Mutating a Minibinder Against an Organic Solvent Tolerance-like Domain

The target is an organic solvent tolerance-like N-terminal domain-containing protein from Alphaproteobacteria.

Target sequence: MSKFVKIFLYVVLLSNMAFSQNSGFGSLSSDRTEPVEFSSDRLVFNQEENLAELFDGVKIIQGATVLSAEYVKATYSKTNKLEKIFAERNIELKSNQDIARADKAVYSLTGNSISLTGNAQLIQGANNIMADQILINTETGLTQLVGSVKTVISPSTN

Starting binder sequence: EEEVSIPGLRLRVELDVDDDRDASPSLKRDGNKYEINAKITIRVDLNPDDFPDGDDPPQIVELLIRSIFRSVRRALRASQ

Computed backbone of the complex, before any changes:
């Protein structure tokens, strides 16, 4: 075996605590200047709490990224900058050709990160990766899968 | 369907008045709380080049919320 094969095997053995790879979600931070479109069945702005809530059939589109959920809450700072987006129930986050699903998500715009928890799933082409938590860097696309990681690699039909 | 343009901000609001929801579209304002009960799509486009300092103006969120609320009100009146 070559030195490169041995190095690869060590990295695989050490990844039991976390599994990292790149994903198509690295464009979210640069896409922040793109137009945003959002839709829902009910919308509430609360200026005292500096938050907005979208209820039922929520869809948010910006740049290459689409978020679907049953509930979304966005919080903004005293200086009117969007800080965090919380999503709950039936979450699907699609960017470029990658799909992430979970029960809960937190997007920290200031932290350039997304945390997906609860039946978290990352789909990249034929690969289907499940974990307790998926952590995404929205500037680089670096994606970490944490806890009970299970991968299913299926042959492509195309 | 309603489009609003303010220097540095383009806003489009679309209501689905024939949706499947049980309740009729409605608006409610209680002080600093605004509620839009309607199947709604909102498109927001911010162009920093149109802002005097190249940054978002102060109170951009309040301007946006007021513009959305006003646009929904006009769209509901037009659907009568």
């Amino acid at each position: 075996m070559s030195k490169f094969v041995k190095i690869f095997l060590y990295v695989v053995l050490l990844s039991n605590m976390a599994f990292s790879q790149n994903s198509g979600f690295g464009s979210l931070s640069s896409d922040r200047t793109e137009p945003v479109e959002f839709s829902s069945d009910r919308l509430v702005f609360n200026q005292e709490e500096n938050l907005a809530e979208l209820f039922d059939g929520v869809k948010i589109i910006q740049g290459a990224t689409v978020l679907s959920a049953e509930y979304v809450k966005a919080t903004y700072s005293k200086t009117n900058k969007l800080e965090k987006i919380f999503a709950e129930r039936n979450i699907e986050l699609k960017s470029n050709q990658d799909i992430a699903r979970a029960d809960k998500a937190v997007y920290s715009l200031t932290g350039n990160s997304i945390s997906l928890t609860g039946n978290a799933q990352l789909i990249q082409g034929a690969n289907n990766i499940m974990a307790d938590q998926i952590l995404i860097n929205t500037e680089t696309g670096l994606t970490q899968l944490v806890g009970s990681v299970k991968t299913v690699i299926s042959p492509s039909t195309n | 369907e309603e489009e609003v343009s303010i220097p540095g901000l383009r806003l489009r609001v679309e209501l689905d008045v024939d949706d499947d929801r049980d309740a009729s579209p409605s608006l409610k304002r209680d002080g600093n709380k605004y509620e839009i009960n309607a199947k709604i799509t909102i498109r927001v486009d911010l162009n920093p080049d149109d802002f005097p300092d190249g940054d978002d103006p102060p109170q951009i969120v309040e301007l946006l919320i007021r513009s959305i609320f006003r646009s929904v009100r006009r769209a509901l009146r037009a659907s009568q």

All structures here are predicted, and every verdict on binding is computed from them rather than measured.

1. E35I+N37E+T41I changes three strand residues of the starting design, which serves as the current lead. Binder Glu35 forms a salt bridge with target Arg42 and touches target Val44, binder Asn37 rests on that same arginine, and binder Thr41 lies against target Glu37 and Ser39. The predicted outcome is a large loss of binding, and the variant is discarded. It has no reliable docked position. Removing the charge pair may contribute, but the three effects cannot be separated.

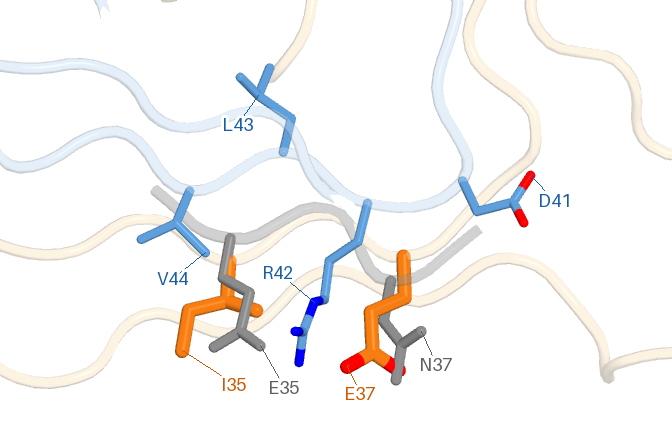
E35I and N37E beside target Asp41, Arg42, Leu43 and Val44, with old side chains in gray, new ones in orange and target residues in blue. Only one of the repeated predictions is pictured each time, with dashes for its possible hydrogen bonds; the text goes by what most predictions agree on, which may be fewer bonds.

2. E35K reverses the charge of the binder residue that pairs with target Arg42. After this mutation, the predicted affinity is much lower, and the current lead stays. The complex cannot be modelled with confidence. A lysine here probably turns attraction to the arginine into repulsion.

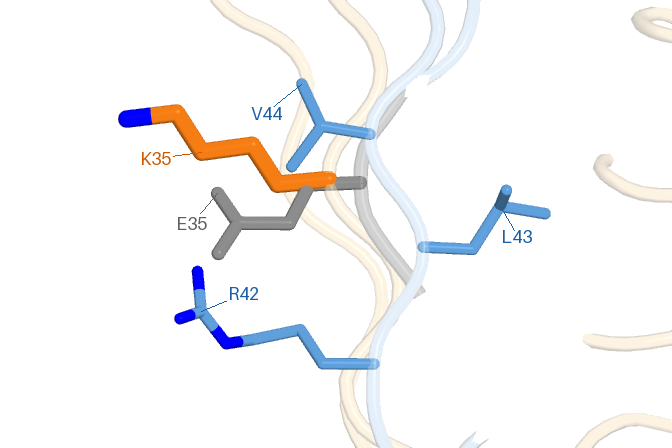
E35K beside target Arg42, Leu43 and Val44.

3. N37T+D45P+I65L replaces binder Asn37, against target Arg42, binder Asp45, against target Pro35, and the binder's helical Ile65, against target Phe45 and Gln47. Introduced together, these mutations are a major setback for predicted binding and are dropped. No dependable binding arrangement emerges. Proline lacks a backbone amide hydrogen and could disturb the strand, though the other mutations may share the blame.

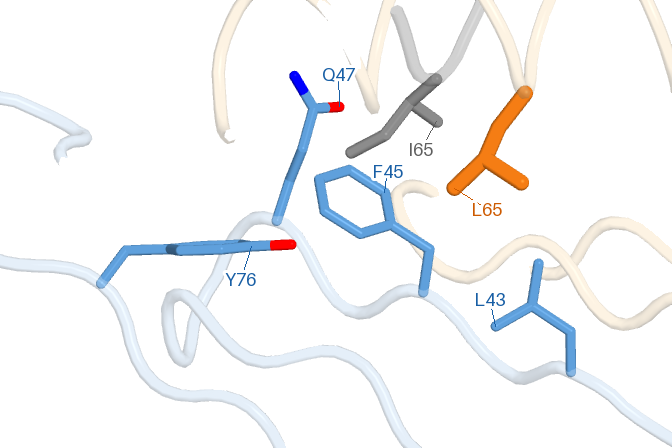
I65L with target Leu43, Phe45, Gln47 and Tyr76.

4. A38S adds a hydroxyl to a binder loop residue whose backbone hydrogen-bonds to that of target Asp41. The computed outcome is a loss of binding, so alanine stays. Serine preserves the bond, and binder Arg21 gains one to the same target backbone. These contacts do not explain the decline.

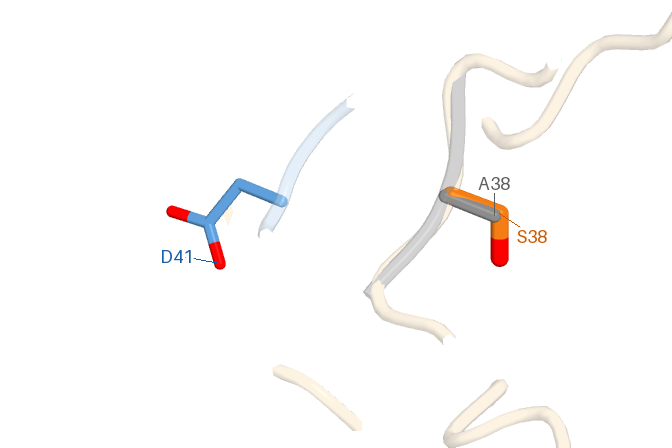
A38S beside target Asp41.

5. I40V shortens a binder strand residue that pairs, backbone to backbone, with target Ser40. After I40V, the predicted affinity is higher, and this variant becomes the current lead. Val40 retains the pairing and now also contacts target Leu43. Valine keeps the beta branching that suits a strand, and its smaller size probably lets it settle better against the leucine.

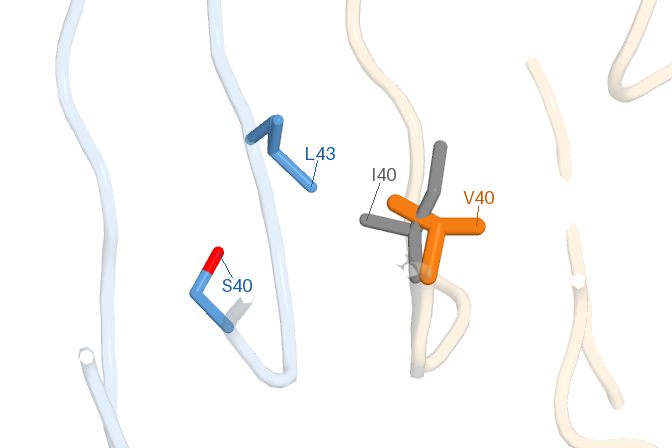
I40V with target Ser40 and Leu43.

6. D16Q+I36V+K39R alters binder Asp16, which has no persistent target contact, Ile36, which pairs with and packs against target Leu43, and Lys39, which grazes target Ser40 and Asp41. In this binder, the combination is a severe setback for predicted binding and is not kept. Gln16 stays out of the interface, and Val36 keeps both interactions. Arg39 lies along target Ser39, Ser40 and Asp41, forming a salt bridge with the aspartate and hydrogen bonds to Ser39 and the backbone of target Asp56 and Gly57. The added contacts leave the loss unexplained.

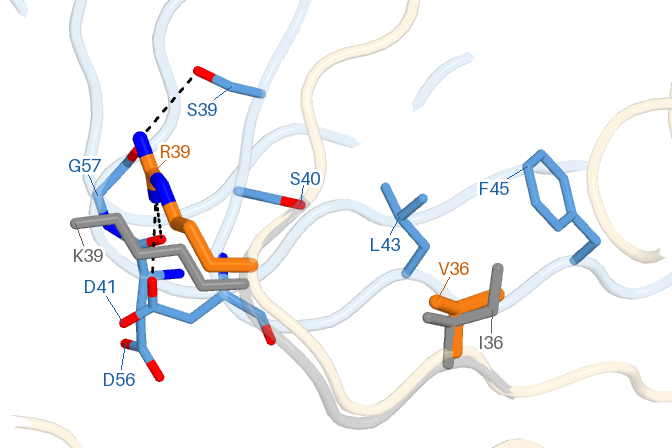
K39R and I36V with target Ser39, Ser40, Asp41, Leu43, Phe45, Asp56 and Gly57.

7. Y34I removes the ring from a binder strand residue that meets target Phe45 through both a backbone hydrogen bond and side-chain packing. The outcome is a large predicted loss of binding, and tyrosine is retained. The variant cannot be placed reliably on the target. Isoleucine is hydrophobic and favors strands, so what is missing is probably the reach and flat surface of the aromatic side chain.

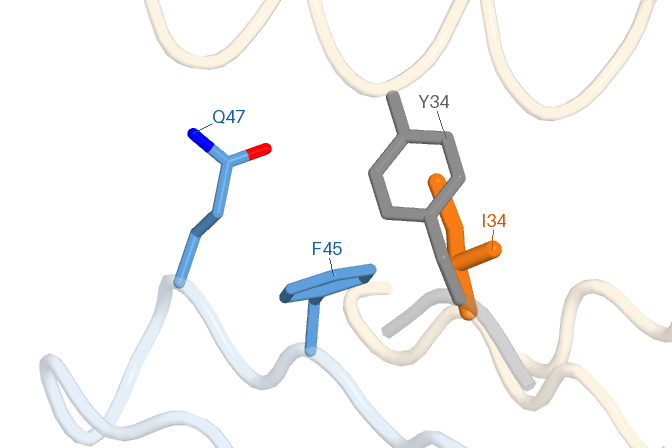
Y34I near target Phe45 and Gln47, with the variant laid onto the earlier design's pose.

8. P57S replaces a proline in the binder's helix that only brushes target Asn80. After P57S, the computed affinity is about the same, and the current lead stands. Ser57 lightly touches target Thr79 and Asn80, while binder Val61 loses contact with target Tyr76. Position 57 seems too peripheral for this exchange to matter.

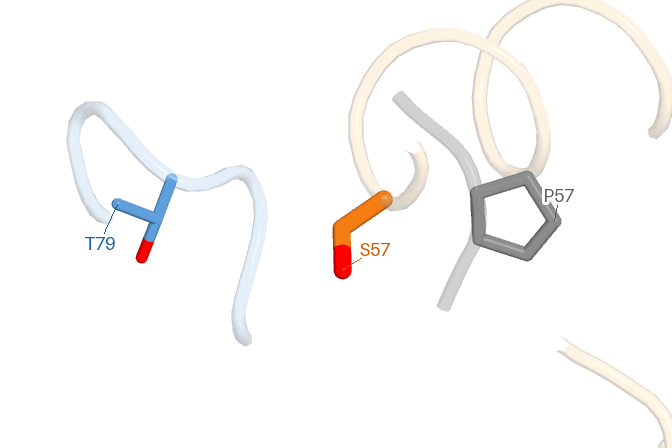
P57S near target Thr79.

9. P58N changes the neighboring binder proline, whose backbone hydrogen-bonds to target Asn80. Introduced alone, it is essentially neutral for predicted binding and is not adopted. Asn58 makes only glancing contact with target Lys78, Thr79 and Asn80, while binder Pro57 now rests on Thr79. One modest contact may be replacing another.

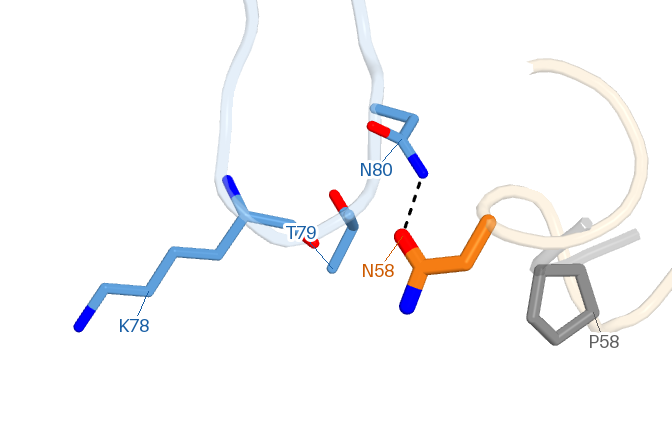
P58N with target Lys78, Thr79 and Asn80.

10. R43F+D55L+P58N combines that mutation with two others. Binder Arg43 lies on target Pro35 and forms a salt bridge with target Glu37, and binder Asp55 is in marginal contact with target Lys81. The predicted outcome is a gain in binding, and all three mutations pass into the current lead. Phe43 gives up the salt bridge but stays on the proline, Leu55 has no lasting target contact, and Asn58 keeps the backbone bond to target Asn80. Aromatic rings pack well on proline, and P58N alone was neutral, so R43F is a plausible source of the gain, although no variant isolates it.

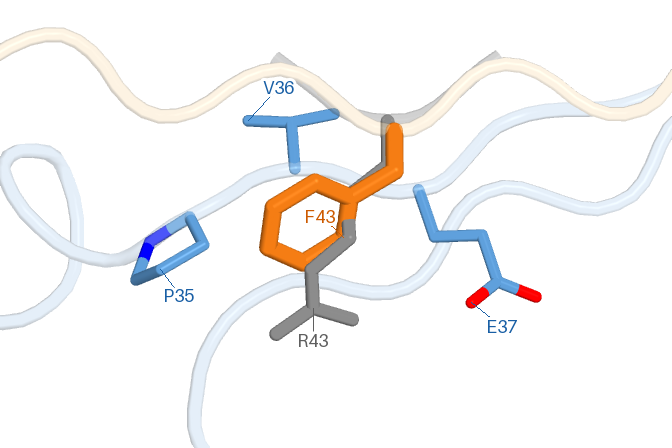
R43F with target Pro35, Val36 and Glu37.

11. N37D puts a negative charge on the binder residue resting against target Arg42. After N37D, the modelled affinity is little changed, and asparagine stays. Asp37 still touches the arginine, but binder Glu35 loses its salt bridge to it. That particular bridge thus appears dispensable, at least with another acid nearby.

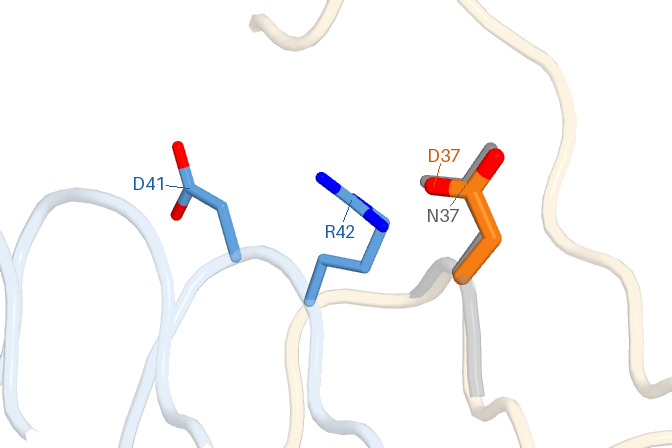
N37D beside target Asp41 and Arg42.

12. K39R+I42E+L46H mutates binder Lys39, at the fringe of target Ser40 and Asp41, binder Ile42, which pairs with and packs against target Phe38, and binder Leu46, which skims target Thr33. Together they are a major setback for computed binding and are rejected. The prediction gives no trustworthy complex. Burying a glutamate against phenylalanine would be costly, but its share of the loss is unknown.

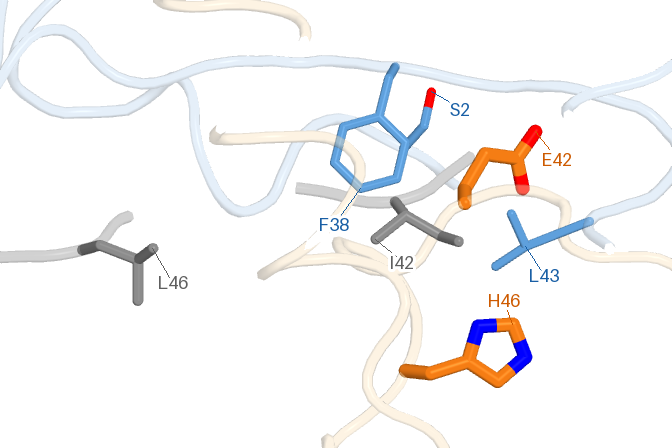
I42E and L46H with target Ser2, Phe38 and Leu43.

13. G31R adds a long, charged side chain at a binder loop position with no consistent target contact. The predicted outcome is no real change in binding, and the current lead remains. Arg31 also stays clear of the target, which probably accounts for the result.

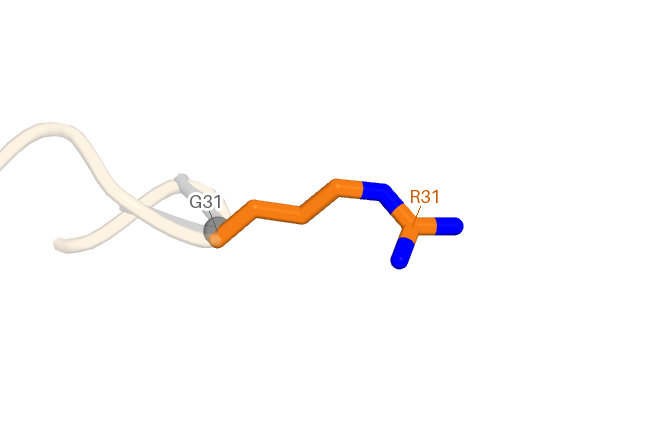
G31R, with no target residue close enough to be drawn.

14. N32K+K39R+L46P changes binder Asn32, backbone-bonded to target Gln47, along with binder Lys39 and Leu46, which lightly touch target Ser40 and Asp41, and Thr33, respectively. After these mutations, the predicted affinity is lower, and they are set aside. Lys32 keeps the bond and adds packing on Gln47, binder Lys33 reaches target Asn46, and Pro46 remains marginal. Arg39 rebuilds its network from variant 6. The contacts again offer no explanation, though proline may strain the strand.

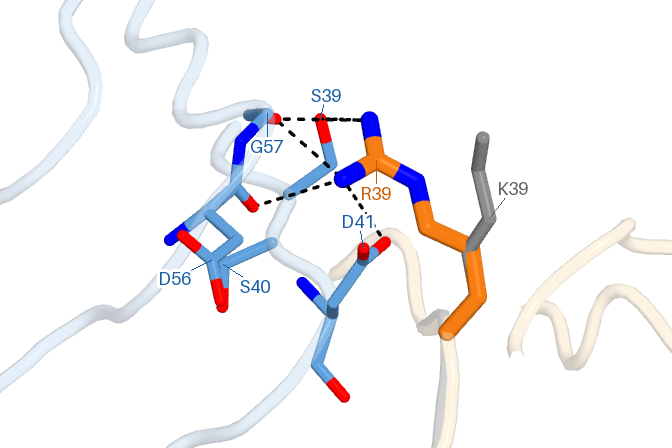
K39R with target Ser39, Ser40, Asp41, Asp56 and Gly57.

15. E2V+T41I+V61Y replaces binder Glu2, outside the interface, Thr41, against target Glu37 and Ser39, and the helical Val61, against target Asn80. Introduced into the current lead, the set is a setback for predicted binding and is not carried forward. Val2 makes no steady contact, Ile41 keeps the same neighbors, and Tyr61 adds contact with target Tyr76, while binder Arg21 leaves target Asp41. Isoleucine may suit its polar neighbors poorly, or tyrosine may crowd the helix, but neither is tested alone.

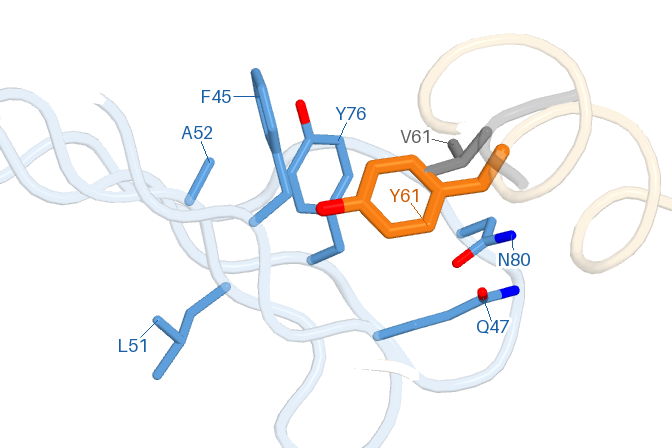
V61Y with target Phe45, Gln47, Leu51, Ala52, Tyr76 and Asn80.

16. K33R+E35D+E62A alters binder Lys33 and Glu35, which both touch target Val44, the glutamate also pairing with target Arg42, and binder Glu62, which lies against target Gln47. The computed outcome is no appreciable change in binding, so the current lead holds. Asp35 preserves both interactions, Arg33 stays on the valine but brings its positive charge near Arg42, and Ala62 nearly loses the glutamine. A shorter acid seems adequate at position 35, although opposing effects could be cancelling.

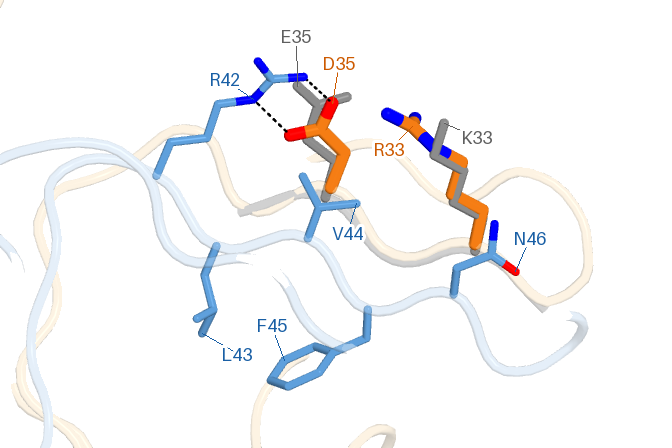
K33R and E35D along target Arg42, Leu43, Val44, Phe45 and Asn46.

17. D53P places proline at a binder loop position that does not regularly meet the target. After D53P, the predicted affinity is much the same, and the mutation is not kept. Pro53 is equally uninvolved, and the loop apparently accommodates its rigidity.

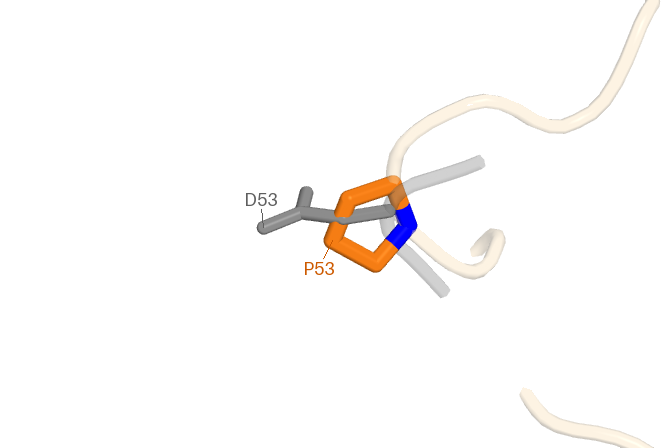
D53P, with no target residue near enough to be shown.

18. K39R+E62Q+I65L changes binder Lys39, just touching target Ser40 and Asp41, binder Glu62, on target Gln47, and binder Ile65, on target Phe45 and Gln47. In this binder, the combination is a large setback for predicted binding and is discarded. Arg39 forms its network again, Gln62 hydrogen-bonds to Gln47, and Leu65 touches only Phe45. Binder Glu35, Ile36 and Pro48 gain packing on target Arg42, Phe45 and Thr33, respectively. However, binder Tyr34 and Ile68 both lose target Phe45, and binder Val61 loses target Asn80. Disrupted packing around the phenylalanine may outweigh the additions, though no single mutation can be blamed.

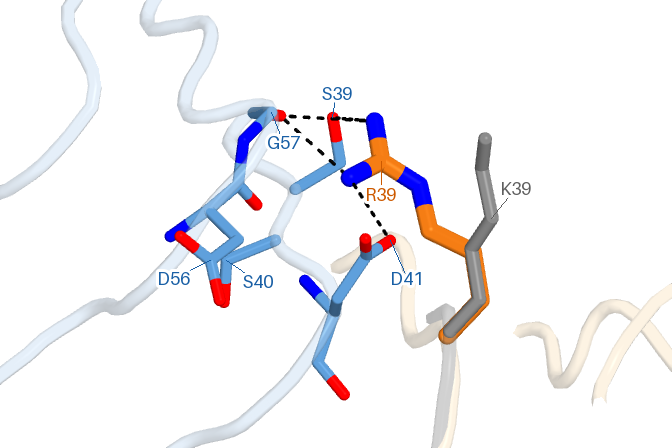
K39R beside target Ser39, Ser40, Asp41, Asp56 and Gly57.

The best design is variant 10, which carries I40V+R43F+D55L+P58N. Its interface is modelled with confidence, and it is predicted to bind far better than the starting design.

Final binder sequence: EEEVSIPGLRLRVELDVDDDRDASPSLKRDGNKYEINAKVTIFVDLNPDDFPDGLDPNQIVELLIRSIFRSVRRALRASQ

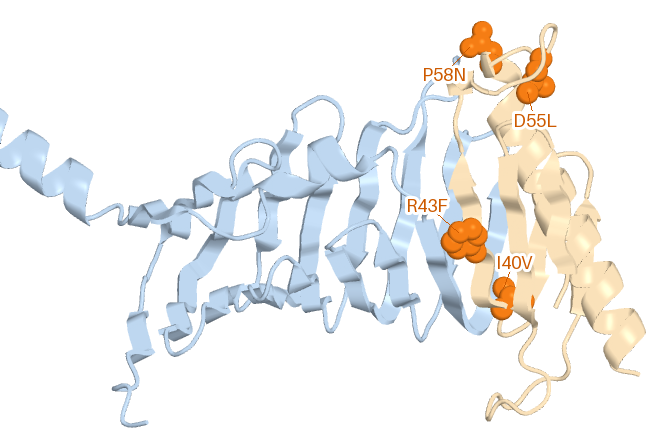
The whole final complex, with the target in pale blue, the binder in pale orange and side chains that differ from the start as orange spheres.

The predictions favor a binder that pairs its backbone with the target's strand and adjoining loop, from Val36 to Gln47, using binder positions 32, 34, 36, 38, 40, 42 and 44. Nonpolar side chains complete the fit. Binder Tyr34, supported by Ile65 and Ile68, covers target Phe45, binder Ile36 and the compact Val40 meet target Leu43, and binder Ile42 meets target Phe38. Phenylalanine at binder position 43 appears to suit target Pro35, though it arrived with other mutations. Opposite target Arg42, the predictions favor an acid at binder position 35, and at binder position 38 they prefer alanine to serine.

The clearest changes to avoid are lysine at binder position 35 and loss of the ring at 34. K39R, I65L, T41I, a charge at 42 and proline at 45 or 46 are suspect, since they appear only in variants predicted to bind worse, but none is tested alone. Single mutations at the binder's peripheral positions 31, 53 and 57 make little predicted difference, and extra polar contacts do not by themselves promise a gain.